The target is a secretion system C-terminal sorting domain-containing protein from Cytophagales.

Target sequence: MNTYQDSVKHLLNIEVGIKTLENVKVTLYNMFGQAVLSTITNISNGKVTLKVATLSHGTYQAHIQTADRLVVKRVVKQ

Starting antibody Fv, numbered sequentially along each chain: VH: EVQLVESGGGLVQPKGSLKLSCAASGFTFSDYLMNWVRQAPGKGLEWVARILSKSYGYVTYYADSVKDRFTISRDDSQSMLYLQMNNLKTEDTAMYYCVRIPIFYWGQGTSVTVSS VL: DIQMTQSPASLSASVGETVTITCRASGNGKNYVAWFQQKQGKSPQLLVYNANILNDGVPSRFSGSGSGTQYSLKINSLQPEDFGSYYCQHQGDYTLTFGGGTKLEIK

Backbone model:
């Protein structure tokens, strides 16, 4: 299970499979490759949590960038 | 380790045809939208065409200057992007670049010269 | 389509100076703007995306700013390797558009 949502708080959780204490850069891209959300956050319990209240429902490509590694995940806002 | 390698350029006469290829490696090709961008000698960059990823149905878009003459296509099983160019004109003379989006990565380009 | 009007077309500056290149969008760009550097004989390289996010590996002397119809690329403390051409680019839903370019010469 790579993602799940809390619709009451408009939260999207992405399981990233990385263990690090450093902050990571997270960017969501829509179907046209436009960066619709970009933030710096940390990984907690193997996942990142994003506030997505302003995003339309649909499919996005998430890029989770650490110092030496990029993780790419397809995510869906229900 | 991301690589985009264009090929198929050359010299062609006006009204001729040419098919460009771009071989991709180092990333999951089917996840990315792909573009052709060209640059005439000594000039700026001009977008030519784009094709959306598999998840979005491979929808295509073209610059007005090439519409109805050029066709962009992709083969995700071979990680290949193509540009079929028909009815070529001298103003199509340019270096043609294969471009990955999001997070732009550009190939080295392939040169097309349209001359009598 | 949103057209990008880039200025200046050419620029000469000395090492150590700070320069600014601007692009005006014909409508609200929604910050879907990128900046590229192209050195002579080479392919373009991404500097900045989403108007103000620096691409990994790009020196911090580069920065992007702007919103709406006005966007800028700033280069602090110019270095000899910054010589080349610079382009802004807008990412539309259907099309991509580029500014006309700025040729930066170091004196």
């Amino acid at each position: 299970m790579n993602t799940y949502q809390d619709s009451v708080k408009h939260l999207l959780n992405i399981e990233v499979g990385i263990k690090t204490l450093e902050n990571v850069k997270v960017t969501l891209y829509n179907m046209f490759g436009q960066a619709v959300l970009s933030t710096i956050t940390n990984i907690s319990n193997g996942k990142v949590t994003l506030k997505v209240a302003t995003l339309s429902h649909g499919t996005y490509q998430a890029h989770i960038q650490t110092a030496d590694r990029l993780v790419v995940k397809r995510v869906v806002k229900q | 380790e991301v690589q985009l390698v264009e090929s198929g350029g050359g010299l062609v006469q006006p009204k001729g045809s040419l098919k460009l290829s771009c071989a991709a490696s180092g990333f999951t090709f089917s996840d990315y939208l792909m573009n052709w961008v060209r640059q005439a000698p000594g000039k700026g960059l001009e977008w030519v065409a784009r094709i959306l990823s598999k998840s979005y149905g491979y929808v295509t878009y073209y610059a007005d200057s090439v519409k109805d003459r050029f066709t962009i296509s992709r083969d995700d099983s071979q990680s290949m992007l193509y540009l079929q160019m028909n009815n070529l004109k001298t103003e199509d003379t340019a270096m043609y670049y294969c471009v990955r989006i999001p997070i732009f990565y550009w190939g080295q380009g392939t040169s097309v010269t349209v001359s009598s | 389509d949103i057209q990008m009007t880039q200025s200046p077309a050419s620029l000469s500056a000395s090492v150590g100076e700070t320069v600014t290149i601007t692009c005006r969008a014909s409508g609200n760009g929604k910050n879907y703007v990128a900046w590229f550097q192209q050195k002579q004989g080479k392919s373009p390289q991404l500097l900045v995306y989403n108007a103000n996010i620096l691409n990994d590996g790009v020196p911090s002397r580069f920065s992007g700013s702007g919103s709406g119809t006005q966007y800028s690329l700033k280069i602090n403390s110019l270095q000899p390797e910054d010589f080349g051409s610079y382009y802004c680019q807008h990412q539309g839903d259907y099309t991509l558009t580029f500014g006309g370019g700025t040729k930066l010469e170091i004196k």

All structures, gains and losses described here are computed rather than measured.

## Design 1: Neighbors in CDR-H3

VH Pro102Ala with Ile103Tyr is strongly disfavored by the calculation. In the parent sequence, these residues rest against target Tyr29 and His63, respectively. The variant has no reliable pose, but alanine may loosen the loop, or tyrosine may crowd it.

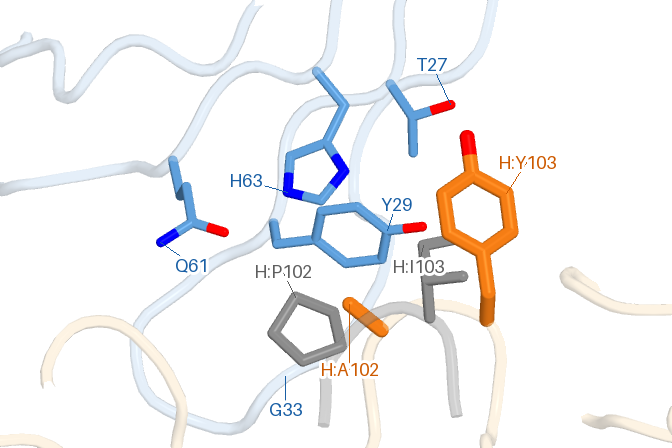
VH Pro102Ala and Ile103Tyr near target Tyr29 and His63, with old side chains gray, new ones orange and target residues blue. Throughout, dashed lines are the polar contacts of just the one model drawn; only those that persist from model to model count as bonds in the text.

## Design 2: Adding charges

VH Leu33Ile and Tyr56Arg with VL Asn50Glu and Asp56Glu give a large predicted loss. The original residues contact target Phe32, Met31/Thr59, Ala35 and Lys25, respectively. No dependable complex emerges; new charges beside nonpolar Met31 and Ala35 could be costly.

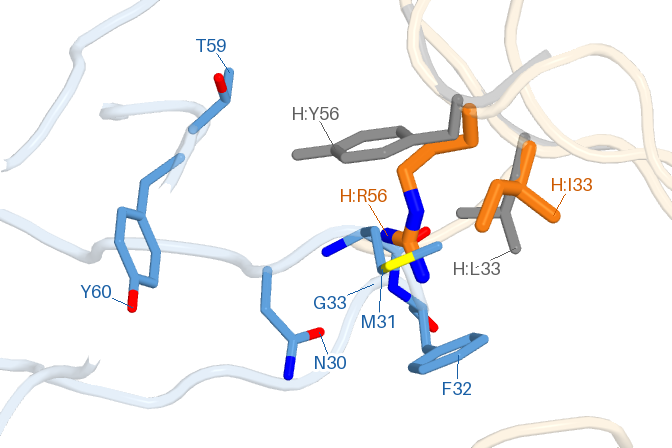
VH Tyr56Arg and Leu33Ile, overlaid on the parent pose, near target Met31, Phe32 and Thr59.

## Design 3: Across four loops

VH Tyr32Thr, Leu52Ile and Pro102Arg with VL Asn50Tyr score far below the parent sequence. The model cannot place this variant confidently. Flexible, charged arginine may be a poor replacement for the compact proline ring against target Tyr29.

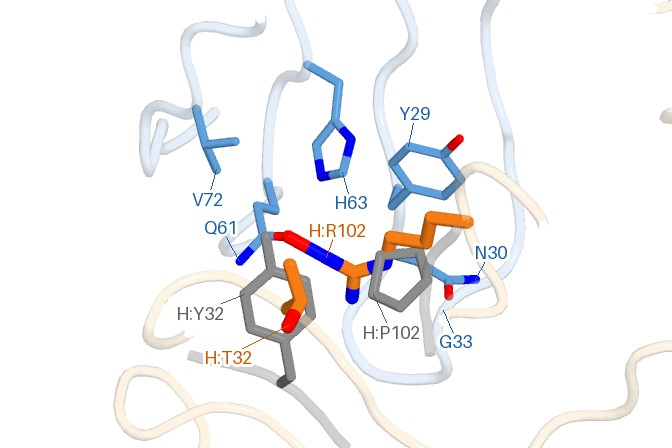
VH Pro102Arg and Tyr32Thr near target Tyr29, Gln61 and His63.

## Design 4: Around target Phe32

VH Leu33Thr and Arg50Lys with VL Asn50Phe and Asp93Tyr are predicted to weaken binding greatly. In the parent, VH Leu33 and VL Asp93 lie against target Phe32, while VH Arg50 hydrogen-bonds to its backbone. That cluster may be disturbed, though the new pose is uncertain.

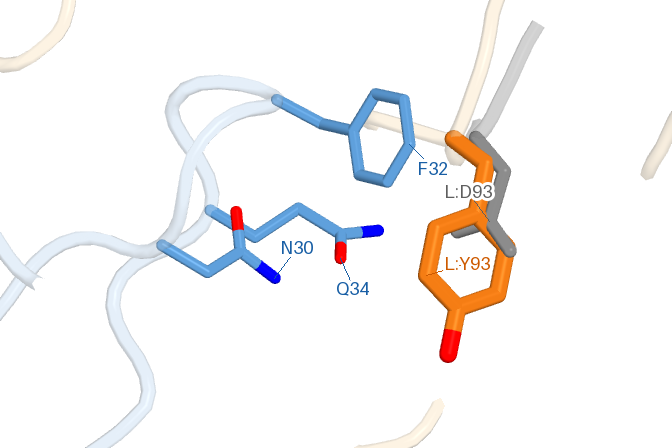
VL Asp93Tyr near target Phe32 and Gln34.

## Design 5: Exchanging aromatics

A large predicted loss follows VH Tyr32Ile with VL Tyr32Leu, Tyr49His and Asn50Phe. VL Tyr32 in CDR-L1 originally meets target Gln34, offering a flat surface that leucine lacks. Without a trustworthy pose, the cause stays open.

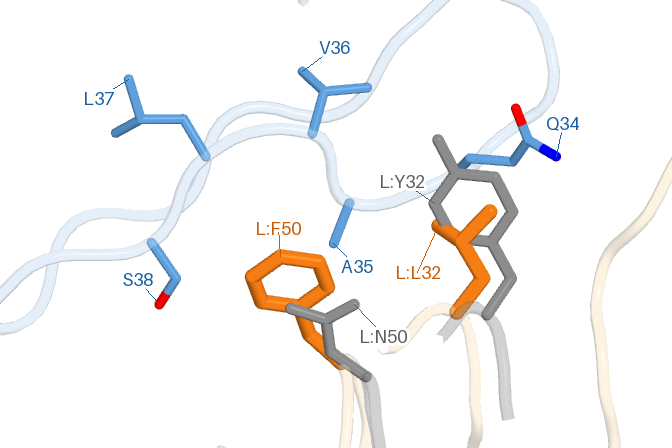
VL Asn50Phe and Tyr32Leu near target Gln34 and Ala35.

## Design 6: Two threonines

VH Asp31Thr with VL Gly92Thr is heavily disfavored by the calculation. The parent's VH Asp31 backbone bonds to target Gln61, and VL Gly92 grazes target Phe32 and Gln34. The new arrangement is unresolved, but CDR-L3 may need glycine's small size or flexibility.

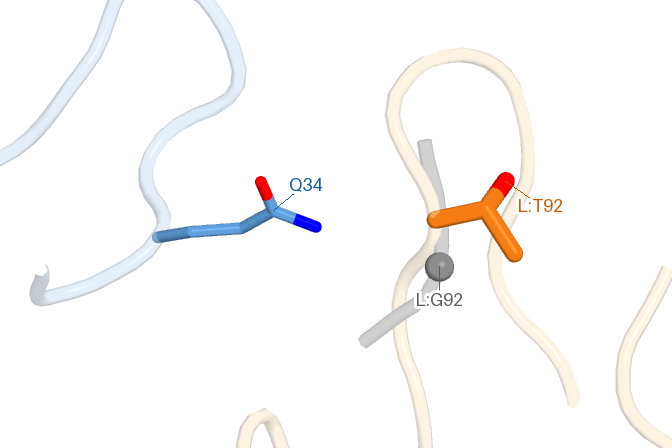
VL Gly92Thr beside target Gln34.

## Design 7: Moving an acidic group

VH Ser55Gly and Pro102Asp with VL Tyr32Met and Asp56Val are expected to make a much weaker binder. No reliable pose results. Valine cannot keep the salt bridge to target Lys25, and burying aspartate against target Tyr29 would probably be costly.

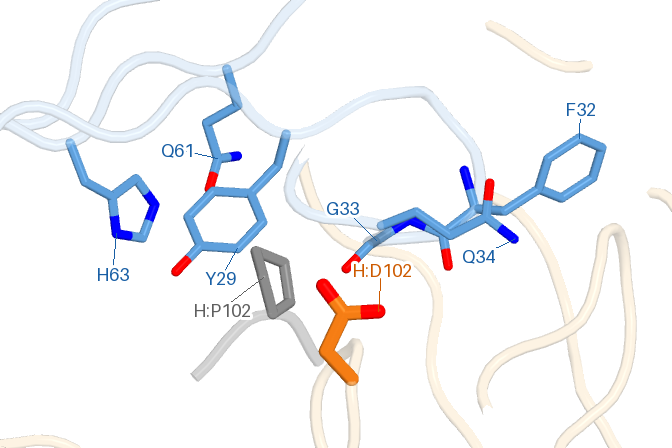
VH Pro102Asp, overlaid on the parent pose, near target Tyr29 and Gly33.

## Design 8: CDR-H1 and CDR-H3

VH Leu33Glu with Pro102Leu scores far below the parent, which is still the starting sequence. Its placement is uncertain, but glutamate would bring charge to hydrophobic target Phe32, while leucine lacks proline's backbone constraint beside target Tyr29.

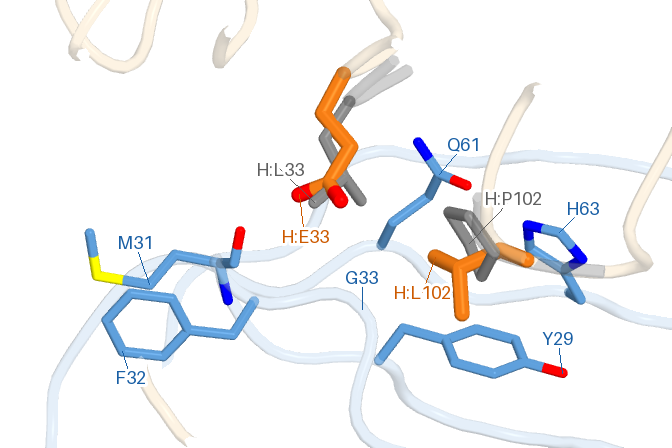
VH Pro102Leu and Leu33Glu, overlaid on the parent pose, near target Tyr29 and Phe32.

## Design 9: Smaller CDR2 side chains

VH Tyr56Asn with VL Ile53Val is predicted to strengthen binding and becomes the parent sequence. Asparagine keeps contact with target Met31 but gives up Thr59; valine remains peripheral, near target Lys25.

Elsewhere, VH Tyr32 and Pro102 settle against target Gln61, and VH Leu52 reaches Met31. This repacking may outweigh losing the VH Arg50 bond to target Phe32 and the VL Asn50 contact with Ala35.

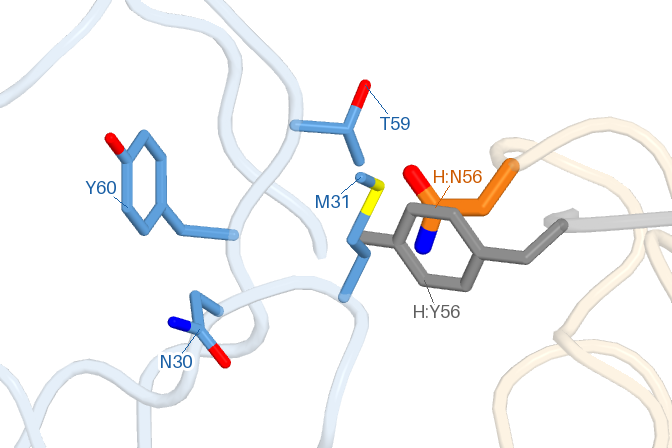
VH Tyr56Asn near target Met31 and Thr59.

## Design 10: Around target Tyr29 and Gln34

The calculation strongly disfavors VH Ile103Phe with VL Tyr32Asn, Asn50Leu and Gly92Thr. In the new parent, VL Asn50 hydrogen-bonds to target Tyr29, and the VL Gly92 backbone to Gln34. Leucine's side chain cannot hydrogen-bond, which may contribute, although no dependable pose is available.

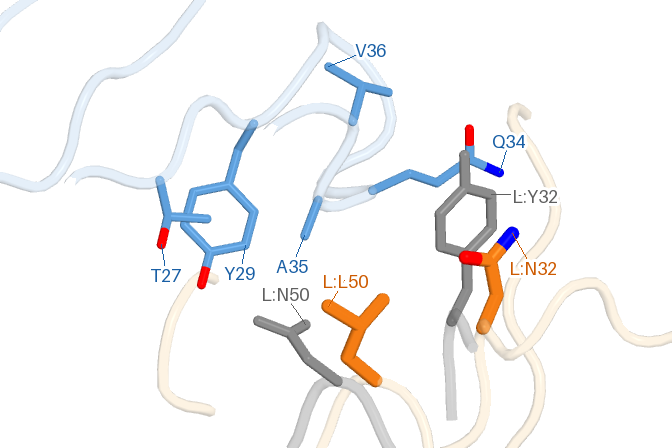
VL Asn50Leu and Tyr32Asn, overlaid on the parent pose, near target Tyr29 and Gln34.

## Design 11: Aromatic replacements

VH Asp31Tyr and Tyr32Phe with VL Asn50His and Tyr94Phe produce a large predicted loss. Histidine trades the bond to target Tyr29 for one to the Ala35 backbone. VH Phe32 only skims target Gln61, and VL Phe94 disengages from target Phe32. New contacts from VH Arg50 and Ile101 apparently do not compensate.

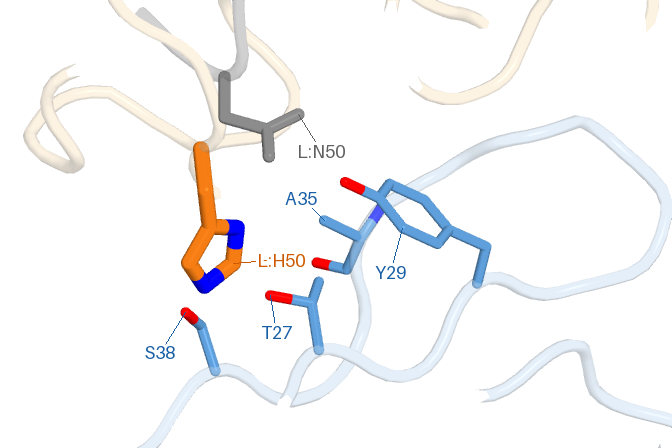
VL Asn50His near target Tyr29 and Ala35.

## Design 12: Both CDR3 loops

VH Ile101Thr with VL Gln91Asn, Asp93Lys and Thr95Ser scores above the parent sequence and replaces it. The shorter amide of VL Asn91 adds a hydrogen bond to the target Phe32 backbone, and the residue keeps its bonds to Gly33 and Gln34. This plausibly offsets losses elsewhere, including the bonds from VL Gly92 and Asp93 to target Gln34. VL Lys93 still lies against target Phe32, while VH Thr101 and VL Ser95 make little or no contact.

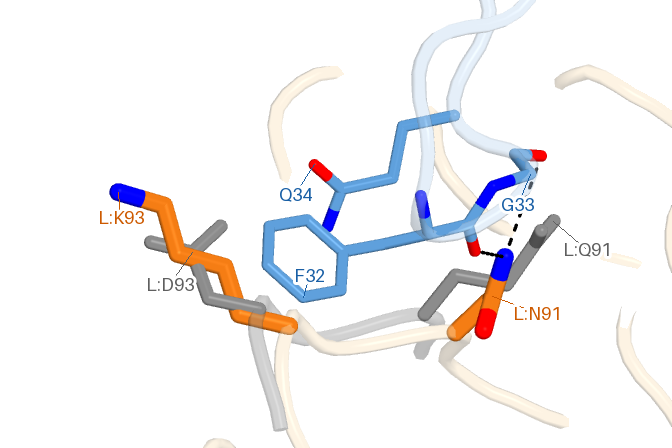
VL Gln91Asn and Asp93Lys beside target Phe32, Gly33 and Gln34.

## Design 13: Prolines in CDR-H3

VH Tyr58Ser, Thr101Ile, Ile103Pro and Phe104Pro give a predicted gain and are carried forward. Restored VH Ile101 now presses against target Gly33, while VH Pro103 only brushes His63. VH positions 58 and 104 have no stable target contact before or after. Consecutive prolines may stiffen the loop in a useful shape.

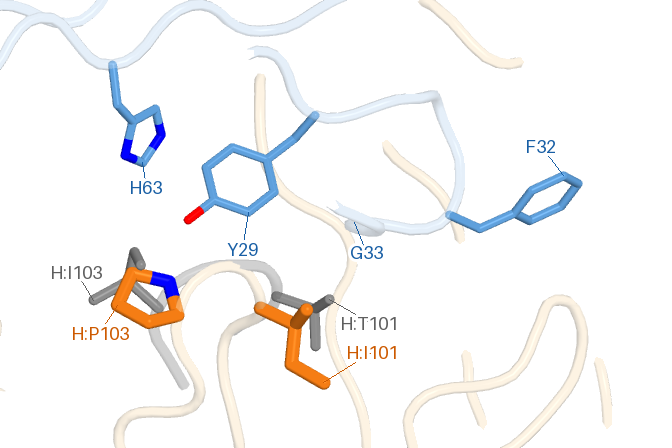
VH Thr101Ile and Ile103Pro near target Gly33 and His63.

## Design 14: Revisiting starting residues

VH Asp31Asn and Pro103Ile with VL Asn91Gln and Lys93Asp are predicted to weaken binding sharply. VH Ile103 regains packing with target His63, and VL Asp93 its bond to Gln34. However, VL Gln91 loses the bonds to the target Phe32 and Gly33 backbone, suggesting that these matter more.

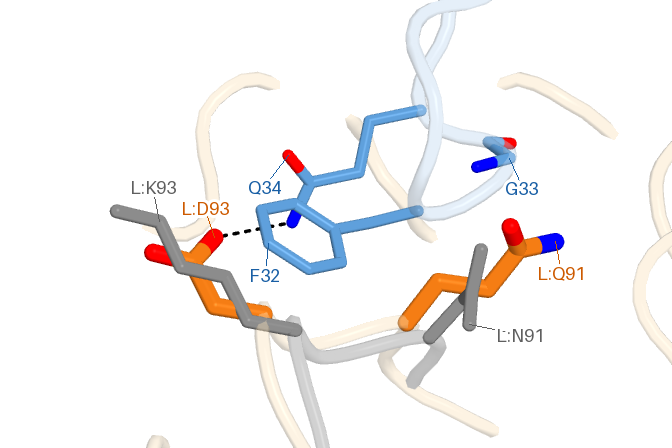
VL Asn91Gln and Lys93Asp beside target Phe32, Gly33 and Gln34.

## Design 15: Larger hydrophobic side chains

With VH Leu33Phe and Ser55Met, the antibody is expected to be a much weaker binder. Phenylalanine touches target Gly33 as well as Phe32, and methionine reaches target Thr59 and Arg74. Yet VH Ile101 loses its packing against Gly33, perhaps displaced by the larger ring. Added contact need not mean a better fit.

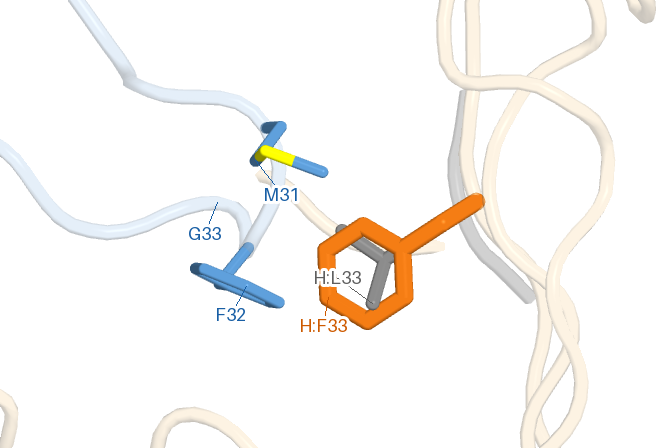
VH Leu33Phe near target Met31, Phe32 and Gly33.

## Design 16: Around target Gly33

VH Pro102Ser and Pro103Ile with VL Tyr32Asp and Gly92Lys score far below the parent sequence. Serine keeps the target Tyr29 contact and bonds to the Gly33 backbone. However, VH Ile101 slips off Gly33, and the VL Asn91 backbone loses its bond to target Gln34. Both CDR3 loops may have shifted.

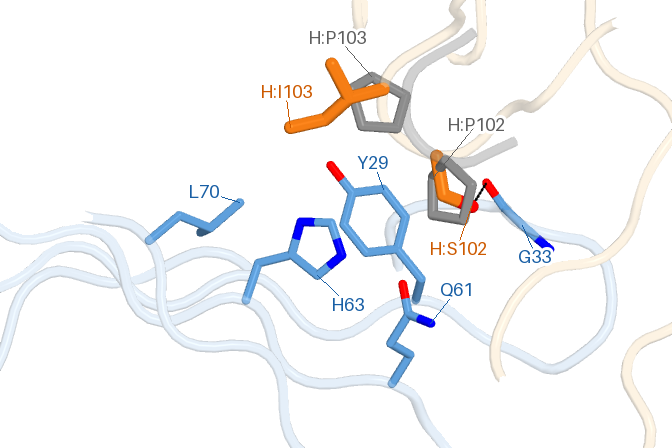
VH Pro102Ser and Pro103Ile near target Tyr29, Gly33 and His63.

## Design 17: Substitutions in both chains

VH Asn56Lys and Ile101Leu with VL Tyr32Gln and Asp56Thr are disfavored by the calculation. Lysine retains contact with target Met31, and glutamine keeps Gln34 while bonding to the Ala35 backbone. VL position 56 has no steady contact either way. Leucine only grazes target Gly33, which may explain the loss.

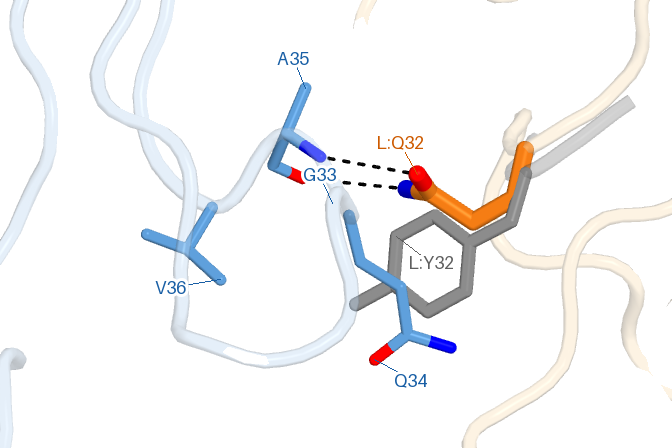
VL Tyr32Gln near target Gln34 and Ala35.

## What the predictions favor

Design 13 is the best overall and scores far above the start. It carries VH Tyr56Asn, Tyr58Ser, Ile103Pro and Phe104Pro, with VL Ile53Val, Gln91Asn, Asp93Lys and Thr95Ser.

Final sequence: VH: EVQLVESGGGLVQPKGSLKLSCAASGFTFSDYLMNWVRQAPGKGLEWVARILSKSNGSVTYYADSVKDRFTISRDDSQSMLYLQMNNLKTEDTAMYYCVRIPPPYWGQGTSVTVSS VL: DIQMTQSPASLSASVGETVTITCRASGNGKNYVAWFQQKQGKSPQLLVYNANVLNDGVPSRFSGSGSGTQYSLKINSLQPEDFGSYYCQHNGKYSLTFGGGTKLEIK

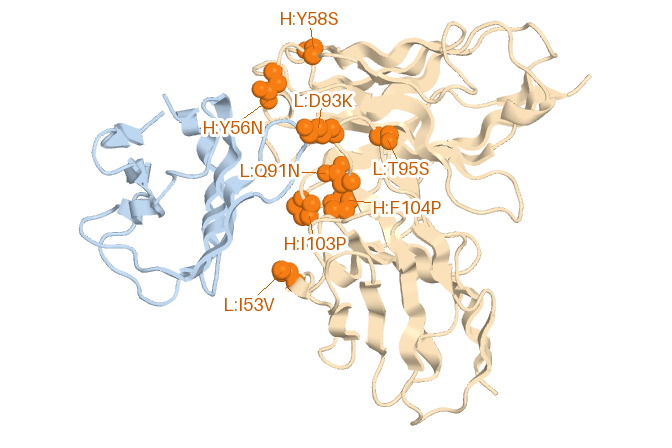
The final complex, with the target pale blue, the binder pale orange and side chains that differ from the start as orange spheres.

The confidently modelled final interface centers on the target loop from Met31 to Gln34. Because substitutions always come in groups, individual preferences remain inferences.

The predictions favor aliphatic surfaces around target Phe32, supplied by VH Leu33, VH Leu52 and VL Lys93, with VH Asn56 beside Met31. Target Gly33 has no side chain and appears to suit close packing by VH Ile101 and Pro102 in a proline-rich loop. Short amides provide hydrogen bonds, from VL Asn91 to the target loop's backbone and from VL Asn50 to Tyr29. Tyrosines flank the site, VH Tyr32 against target Gln61 and VL Tyr32 against Gln34.

The calculations argue against replacing VH Leu33, VH Pro102, VL Asn50, VL Gly92 or either Tyr32, since every design that does so scores lower. They also discourage extra bulk or new contacts that come at the expense of the close fit and backbone hydrogen bonds around target Phe32 and Gly33.